The target is 2-iminobutanoate/2-iminopropanoate deaminase from a fungus of the order Hypocreales, possibly just one domain of it.

Target sequence: MASRTPVFTKDAPAPMGGLLSQGIVANGFVFTSGAIAQDPTTGQVIDGDIEEHTHRCIKNLGAILEAAGSSLNDVIEVTIYMASSEKFARMNEVYKIYWGDVKPARTTVFMSELPPKTLLEMKCVGLVTR

The starting design is a helical minibinder of 80 residues: QTPMEIIVALNKAAKESDSSATIEKILKAQKELLDKYGKYFTEDELLQFDQVHQNSEYAYLEVKEDEEERRRGGRPRRRR

Computed backbone of the complex, before any changes:
């Protein structure tokens, strides 16, 4: 039986209501929960537009990955959720700063509703390398 | 300063502390504020408290782990 190890860190937003882990490590992979542009200290979604939100989401994922012994450079798959395609190109301009060389597999889903004030949500799978 | 603003400031202090004993006092102070003022919190504020307090608990666990490593003669893992 494969084991599952929960990941926690103060450097990413805490999960709501104790219902989920920030990430799970299994079989040399870390699977993150969905990250939104939430400030880990205040528990609130930040002000700003898609550029600020994309940076914050990726930083939140990065903190979870580091706590798991992974990194943004070890990401193999990214899933992105957005409410509409209106800001997609602008989101991609930020995204490509973080993943330029070996690009992760990626899926983007456009959906009817995200949490209040949220412009995007992201999750990823990474290789545990440390 | 509202009770929620104090709770957030306590979380910031917890995240900056290197002492599990200090963070433990911070956690108790947050719970006391919830006990005293929580019935006046909105649903959103109750959710915010849960996430902020748990973020402070993660800070406690990280510092406690670092302290245990030093007690055993190991090297603590540095925060970013």
């Amino acid at each position: 039986m494969a084991s599952r190890t929960p990941v926690f860190t103060k450097d990413a937003p805490a999960p709501m209501g104790g219902l989920l882990s920030q990430g799970i490590v299994a079989n040399g992979f870390v699977f993150t929960s969905g990250a939104i542009a939430q400030d880990p200290t205040t528990g609130q979604v930040i002000d700003g537009d898609i550029e600020e939100h994309t940076h914050r989401c990726i930083k939140n994922l990065g903190a979870i990955l580091e706590a798991a012994g992974s990194s943004l450079n070890d990401v193999i798959e990214v899933t992105i959720y957005m409410a509409s395609s209106e800001k997609f190109a602008r989101m991609n301009e930020v995204y490509k700063i973080y993943w330029g060389d070996v690009k992760p597999a990626r899926t983007t889903v456009f959906m009817s509703e995200l949490p209040p004030k949220t412009l995007l949500e992201m999750k990823c799978v990474g290789l545990v390398t440390r | 300063q509202t009770p929620m603003e104090i709770i957030v400031a306590l979380n910031k202090a917890a995240k900056e502390s290197d002492s599990s004993a200090t963070i433990e006092k911070i956690l108790k102070a947050q719970k006391e504020l919830l006990d005293k003022y929580g019935k006046y919190f909105t649903e959103d504020e109750l959710l915010q408290f849960d996430q902020v307090h748990q973020n402070s608990e993660y800070a406690y666990l990280e510092v406690k782990e670092d302290e245990e490593e030093r007690r055993r003669g190991g090297r603590p893992r540095r925060r970013r």

The site on the target is mostly loop, running from Phe8 to Gly17 and from Gln38 to Gln44, with Gln22 alongside. All structures and binding effects described here are computed, and none has been measured. Each mutant is made from, and compared with, the working design, the best one so far.

## Mutant 1

Q: The binder's Asp50 hydrogen-bonds to the backbone of target Gly17, and its Tyr58 rests against target Phe8, Thr9, Lys10, Ala14, Pro15 and Gln22. Does predicted binding rise with leucine in place of Asp50 and asparagine in place of Tyr58?

A: No, it falls sharply, and no reliable complex emerges. Asparagine probably cannot cover the broad surface the ring does, though leucine may share the blame.

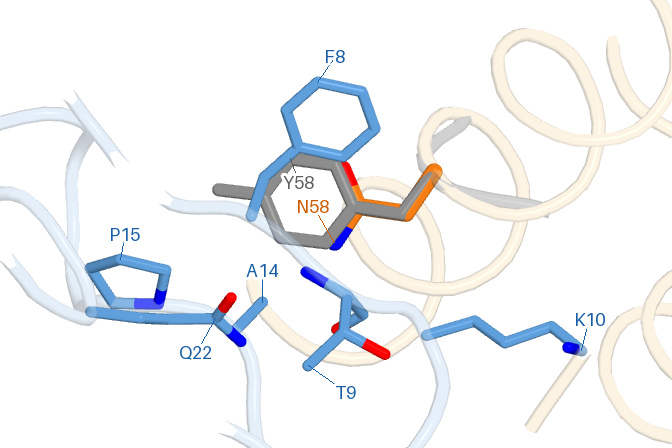
Asparagine in place of Tyr58, laid onto the earlier pose near target Phe8, Lys10 and Pro15, with the old side chain gray, the new one orange and target residues blue. These views use one predicted model apiece and draw its polar contacts as dashes; only those that persist from model to model count as bonds in the text.

## Mutant 2

Q: In the binder's first helix, Lys15 lies against target Lys10 and Thr41 and hydrogen-bonds to the Lys10 backbone. Is predicted binding gained or reduced with arginine in place of Lys15?

A: Gained, and this becomes the working design. Arginine keeps those contacts and adds a hydrogen bond to Thr41, while binder Asn55 now meets target Pro40. Arginine's reach and extra hydrogen-bond donors plausibly help it bridge the two loops.

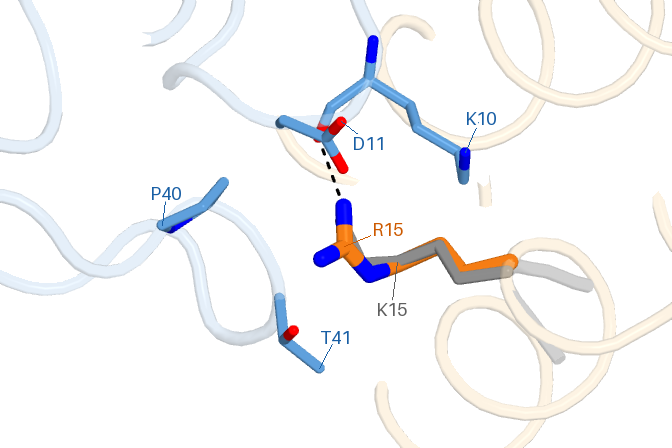
Arginine in place of Lys15, with target Lys10, Asp11, Pro40 and Thr41.

## Mutant 3

Q: Binder Glu62 forms a salt bridge and a backbone hydrogen bond with target Lys10, while Glu65 grazes target Phe8. Would arginine in place of Glu62 and aspartate in place of Glu65 be worth keeping?

A: No, predicted binding declines steeply, leaving the docking uncertain. A positive charge facing Lys10 is the likelier cause, but neither change is tested alone.

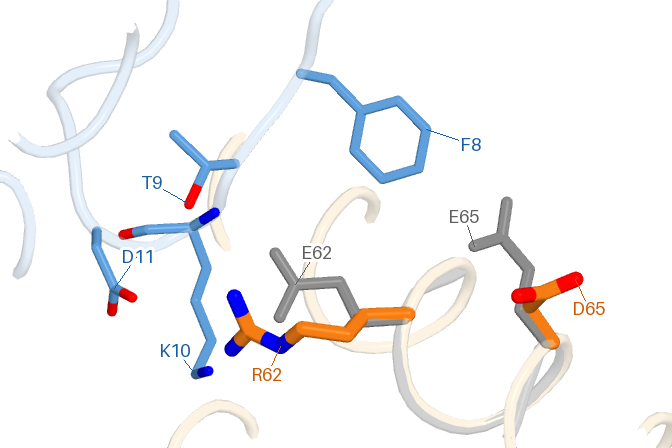
Arginine in place of Glu62 and aspartate in place of Glu65, laid onto the earlier pose near target Phe8 and Lys10.

## Mutant 4

Q: Binder Lys12 brushes target Thr41, and Leu61 sits against target Phe8. Does modelled binding rise with arginine in place of Lys12 and tyrosine in place of Leu61?

A: No, it falls a long way, with no dependable binding position. Either larger side chain might crowd its neighbour on the target; this pair cannot say which.

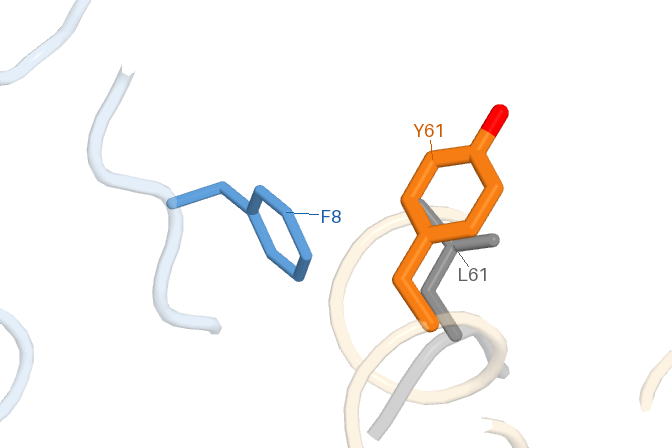
Tyrosine in place of Leu61, beside target Phe8.

## Mutant 5

Q: Binder Asn11 hydrogen-bonds to the backbone of target Thr41, and Gln51 to target Gln38 and the Ala14 backbone; Asp66 has no lasting contact. Is predicted binding gained or reduced with arginine in place of Asn11, asparagine in place of Gln51 and glutamate in place of Asp66?

A: Greatly reduced, and the complex is unresolved. Hydrogen bonds demand precise geometry, so altering two donors together may be too disruptive.

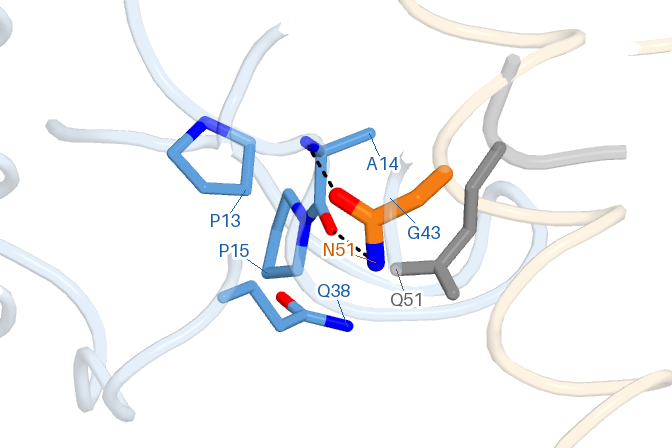
Asparagine in place of Gln51, near target Ala14, Pro15 and Gln38.

## Mutant 6

Q: Binder Leu61 makes a nonpolar contact with target Phe8. Would tyrosine in place of Leu61, on its own, be worth keeping?

A: No, predicted binding declines markedly. Tyrosine still meets Phe8, and binder Gln54 gains a hydrogen bond to the target's Pro15 backbone, while binder Asn55 loses target Pro40. These shifts hardly explain so large a drop, but compact leucine seems to fit better than a rigid ring.

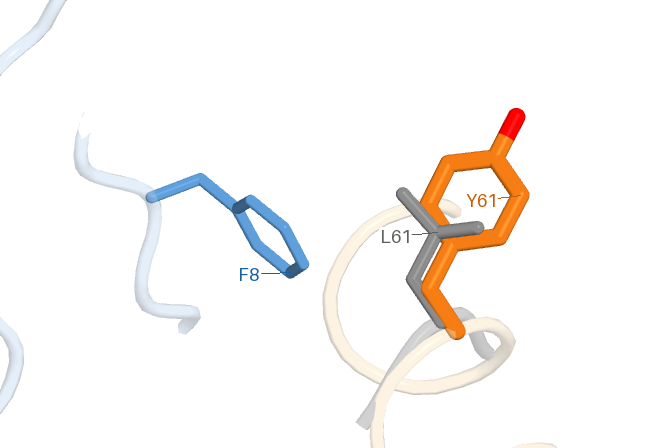
Tyrosine in place of Leu61, next to target Phe8.

## Mutant 7

Q: Binder Glu65, in the third helix, only skims target Phe8. Does computed binding rise with glutamine in place of Glu65?

A: No, it stays about flat, so the glutamate remains. Glutamine skims Phe8 in the same way, suggesting that charge matters little at this edge.

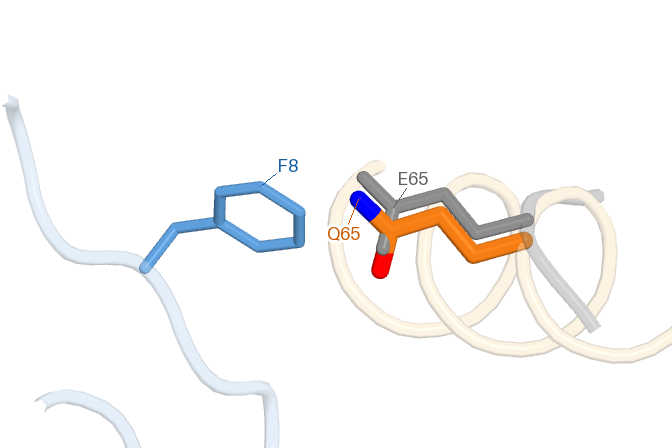
Glutamine in place of Glu65, with target Phe8.

## Mutant 8

Q: Binder Gln51 hydrogen-bonds to target Gln38 and the Ala14 backbone, while Arg75, in the tail, has no regular partner. Is predicted binding gained or reduced with serine in place of Gln51 and valine in place of Arg75?

A: Gained, and both enter the working design. Serine makes the same two bonds, and valine stays clear of the target. Binder Gln48 gains contact with target Gly43, though binder Val8 leaves target Thr41 and binder Asp50 loses its hydrogen bond. A smaller residue may let the helix settle closer, but the credit cannot be divided.

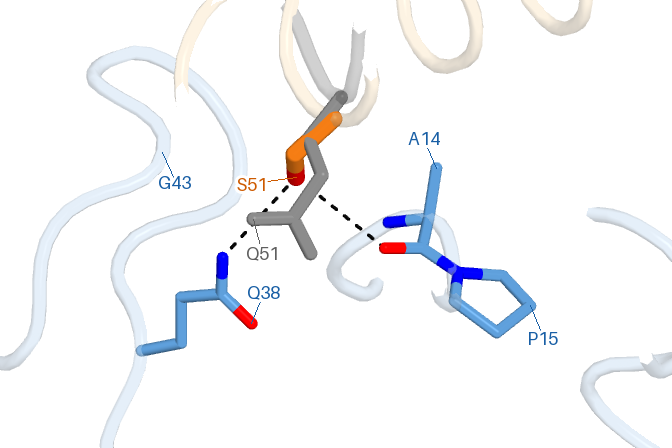
Serine in place of Gln51, among target Ala14, Pro15, Gln38 and Gly43.

## Mutant 9

Q: Binder Gln48 hydrogen-bonds to the backbone of target Thr42 and lies along Gly43 and Gln44. Binder Glu62 engages target Phe8, Thr9 and Lys10, and Arg80 has no stable contact. Would asparagine in place of Gln48, aspartate in place of Glu62 and histidine in place of Arg80 be worth keeping?

A: No, predicted binding declines severely, with no trustworthy arrangement. Both interface side chains lose a carbon, so they may fall short of their partners.

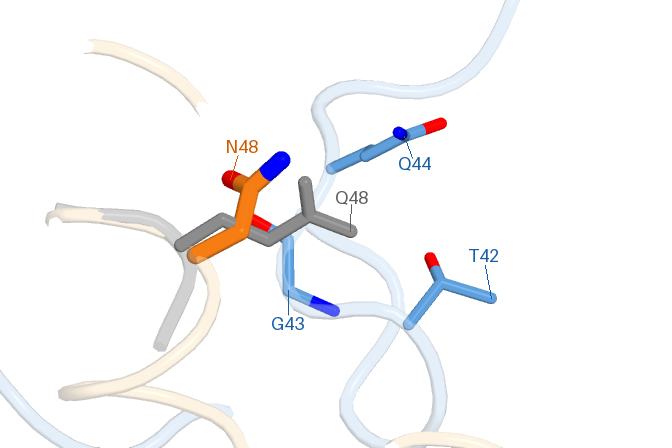
Asparagine in place of Gln48, near target Thr42, Gly43 and Gln44.

## Mutant 10

Q: Binder Arg15 links target Lys10 and Thr41, and binder Gln48 follows target Thr42 to Gln44. Does predicted binding rise with histidine in place of both Arg15 and Gln48?

A: No, it falls heavily, and the binder's placement is unclear. Short, stiff rings probably cannot follow these loops as flexible chains do.

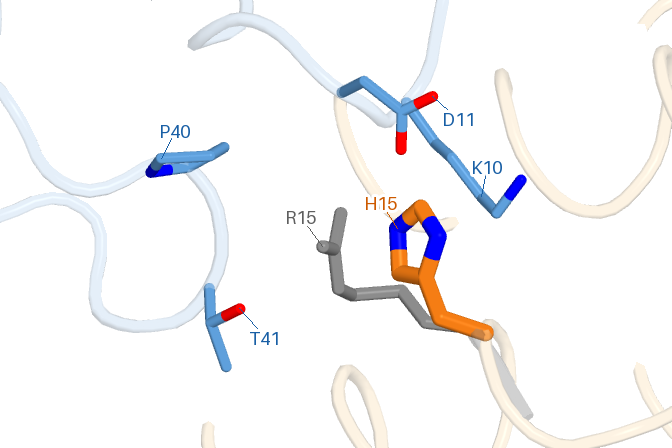
Histidine in place of Arg15, laid onto the earlier pose near target Lys10 and Thr41.

## Mutant 11

Q: Binder Asn55 hydrogen-bonds to the backbone of target Lys10 and Ala12, and Tyr58 covers target Phe8 to Lys10, Ala14 and Gln22. Is expected binding gained or reduced with methionine in place of Asn55 and arginine in place of Tyr58?

A: Much reduced, without a convincing complex. Methionine cannot reproduce those bonds, and arginine trades the ring for a positive charge near Lys10. Either could be responsible.

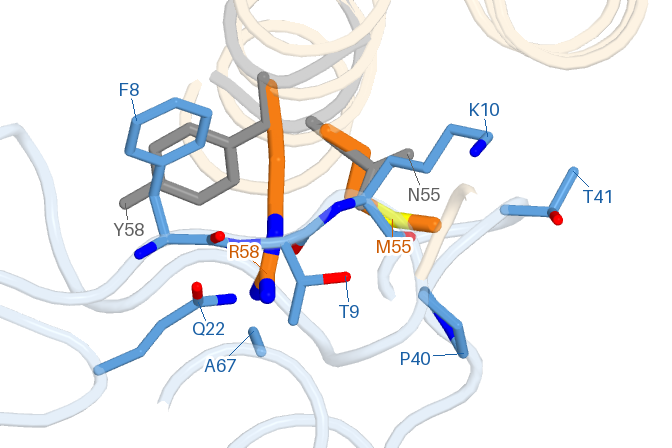
Arginine in place of Tyr58 and methionine in place of Asn55, laid onto the earlier pose near target Phe8, Lys10 and Pro40.

## Mutant 12

Q: Glu24, in the binder's second helix, makes no sustained target contact. Would lysine in place of Glu24 be worth keeping?

A: Not especially; predicted binding barely changes, and it is set aside. Lysine is also away from the target, which probably makes the charge reversal harmless.

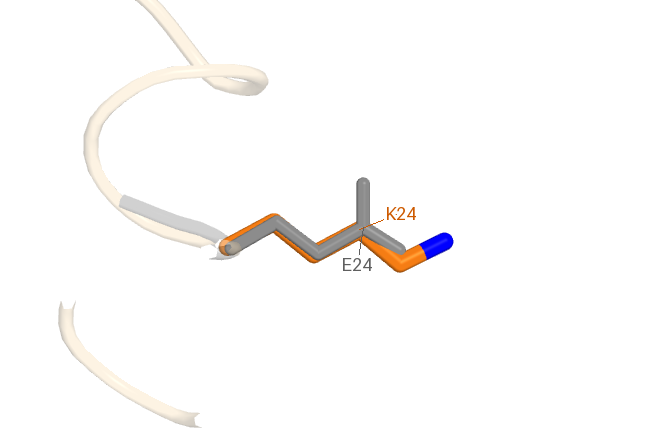
Lysine in place of Glu24, with no target residue close enough to draw.

## Mutant 13

Q: Binder Gln48 bonds to the backbone of target Thr42 and leans on Gly43 and Gln44. Does predicted binding rise with just asparagine in place of Gln48?

A: No, it falls. Asparagine keeps the Thr42 hydrogen bond and adds one to Gln44, but loses the close packing along Gly43 and Gln44. That fit appears to be worth more than the extra bond.

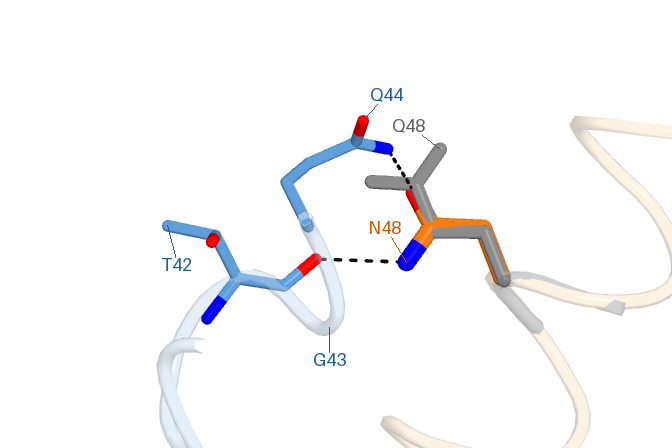
Asparagine in place of Gln48, with target Thr42, Gly43 and Gln44.

## Mutant 14

Q: Binder Gln48 presents a neutral amide to the target's Thr42 backbone. Is modelled binding gained or reduced with glutamate in place of Gln48?

A: Sharply reduced, and no credible docking remains. Glutamate has the same length but is charged and cannot donate a hydrogen bond, which suggests this loop needs a neutral donor.

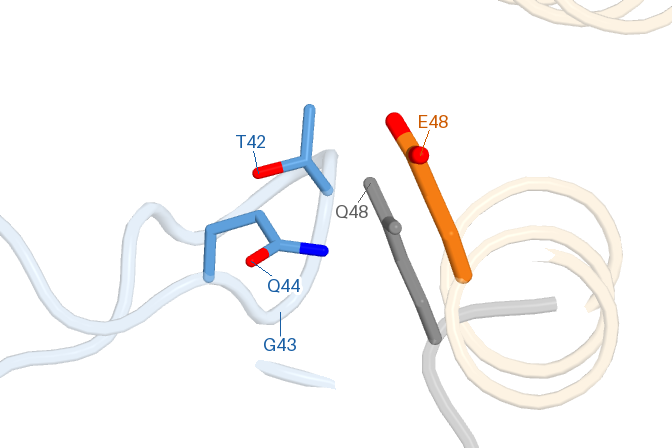
Glutamate in place of Gln48, beside target Thr42, Gly43 and Gln44.

## Mutant 15

Q: Binder Arg15 hydrogen-bonds to target Lys10 and Thr41, and Ser51 to target Ala14 and Gln38. Would leucine in place of Arg15 and tryptophan in place of Ser51 be worth keeping?

A: No, predicted binding declines drastically, and the complex is ill defined. Leucine has no donor group and tryptophan is probably too bulky here, though their effects are not separated.

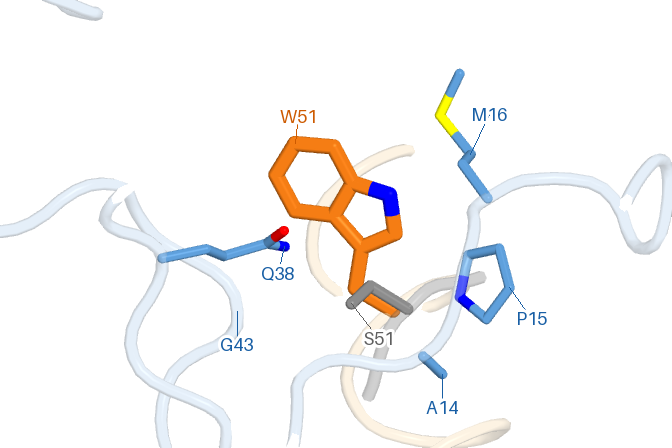
Tryptophan in place of Ser51, among target Ala14, Met16, Gln38 and Gly43.

## Mutant 16

Q: Binder Arg15 spans target Lys10 and Thr41, and Asp50 now simply rests on target Gly17. Does computed binding rise with lysine in place of Arg15 and alanine in place of Asp50?

A: No, it stays roughly level, and neither is adopted. Lysine makes both hydrogen bonds this time, though with less packing on Thr41. Alanine scarcely reaches Gly17, and binder Asn55 loses target Pro40. Bridging the loops may matter more than which basic residue does it.

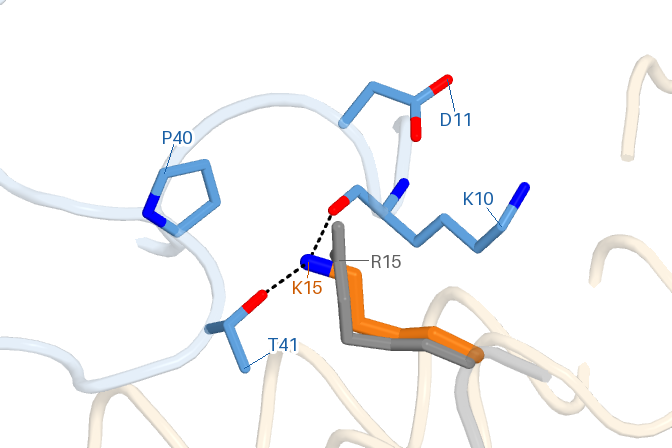
Lysine in place of Arg15, with target Lys10, Asp11, Pro40 and Thr41.

## Mutant 17

Q: Binder Asn11 hydrogen-bonds to the backbone of target Thr41, and Gln54 touches target Ala14. Is predicted binding gained or reduced with serine in place of Asn11 and isoleucine in place of Gln54?

A: Strongly reduced. Isoleucine still touches Ala14, but serine only grazes Thr41. Binder Arg15 gains a salt bridge to target Asp11, and binder Asn55 loses target Pro40. The missing Thr41 bond is a plausible cause, though isoleucine may contribute.

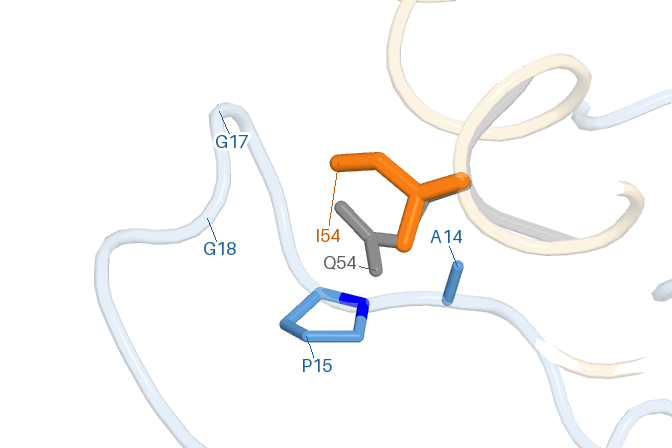
Isoleucine in place of Gln54, near target Ala14, Pro15 and Gly17.

## Mutant 18

Q: Binder Gln1 and Arg79, at the chain's ends, and Glu57, in the third helix, all lack steady target contacts. Would leucine in place of Gln1, lysine in place of Glu57 and phenylalanine in place of Arg79 be worth keeping?

A: Yes, predicted binding improves, and all three join the working design. None settles on the target, although binder Asp50 regains its hydrogen bond to the target's Gly17 backbone. Any benefit seems indirect, and the contacts do not reveal its source.

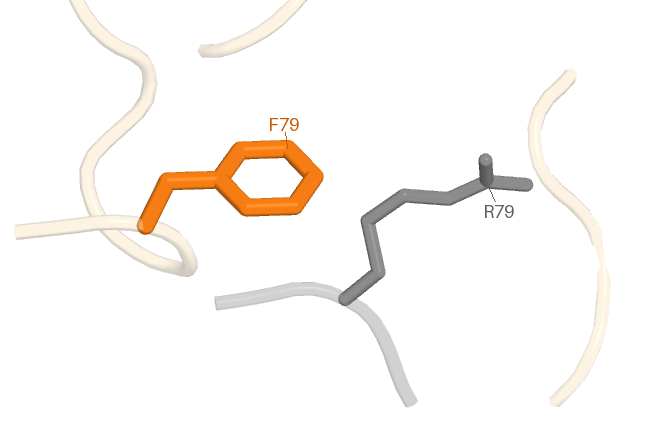
Phenylalanine in place of Arg79, with the old binder laid onto the new pose and no target residue close enough to draw.

## Mutant 19

Q: Binder Val8 sits against target Thr42, and Ser51 hydrogen-bonds to target Ala14 and Gln38. Does predicted binding rise with asparagine in place of Val8 and glutamine in place of Ser51?

A: No, it falls far. Asparagine loses the contact, and glutamine lies against Thr42 and Gly43 without either bond. Binder Asn11, Arg15 and Gln48 lose their hydrogen bonds to target Thr41 and Thr42, apparently outweighing new links from binder Arg15 to target Asp11 and binder Asn55 to target Pro40. Glutamine bonded well here in the starting design, so its size alone is an incomplete explanation.

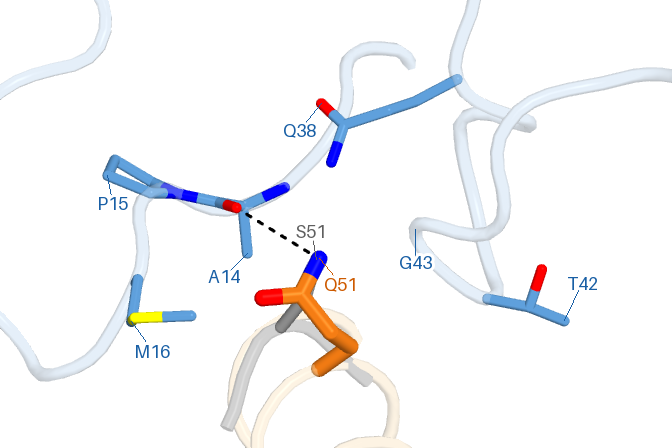
Glutamine in place of Ser51, among target Ala14, Gln38, Thr42 and Gly43.

## The resulting design

The best design overall is mutant 18: LTPMEIIVALNKAARESDSSATIEKILKAQKELLDKYGKYFTEDELLQFDSVHQNSKYAYLEVKEDEEERRRGGVPRRFR

It carries Leu1, Arg15, Ser51, Lys57, Val75 and Phe79. Its modelled interface is confident, and its predicted binding is far better than that of the starting design.

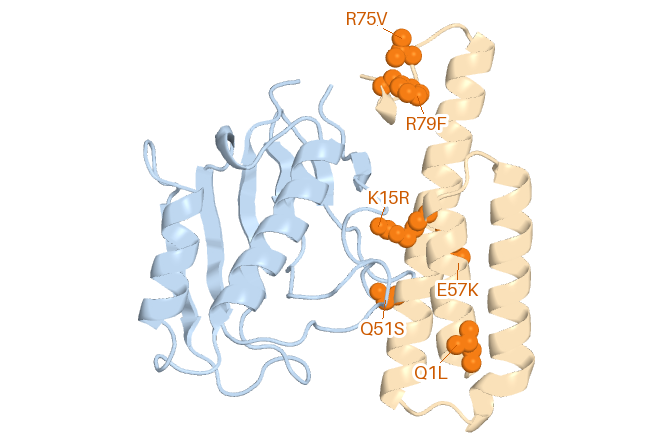
The whole final complex, with the target pale blue, the binder pale orange and side chains that differ from the start as orange spheres.

## What this target wants

The predictions favor polar side chains that reach the exposed backbone of both target loops. Along the target's Thr41 to Gln44, that means asparagine at binder position 11 and a full-length, neutral glutamine at 48. Position 15 suits a long, basic donor, preferably arginine, linking target Lys10 and Thr41. On the other loop they favor a small serine at 51, asparagine at 55 and a glutamate at 62 to pair with target Lys10.

Packing comes from a broad tyrosine at binder position 58, leucine at 61 against target Phe8, and valines at 8 and 52 against target Thr42. Binder positions 24 and 65 appear tolerant.

The clearest things to avoid are tyrosine at 61 and a shorter or acidic residue at 48. Evidence from combined changes also argues against bulk at 51, positive charge at 58 or 62, and loss of the hydrogen-bond donors at 11, 15 and 55.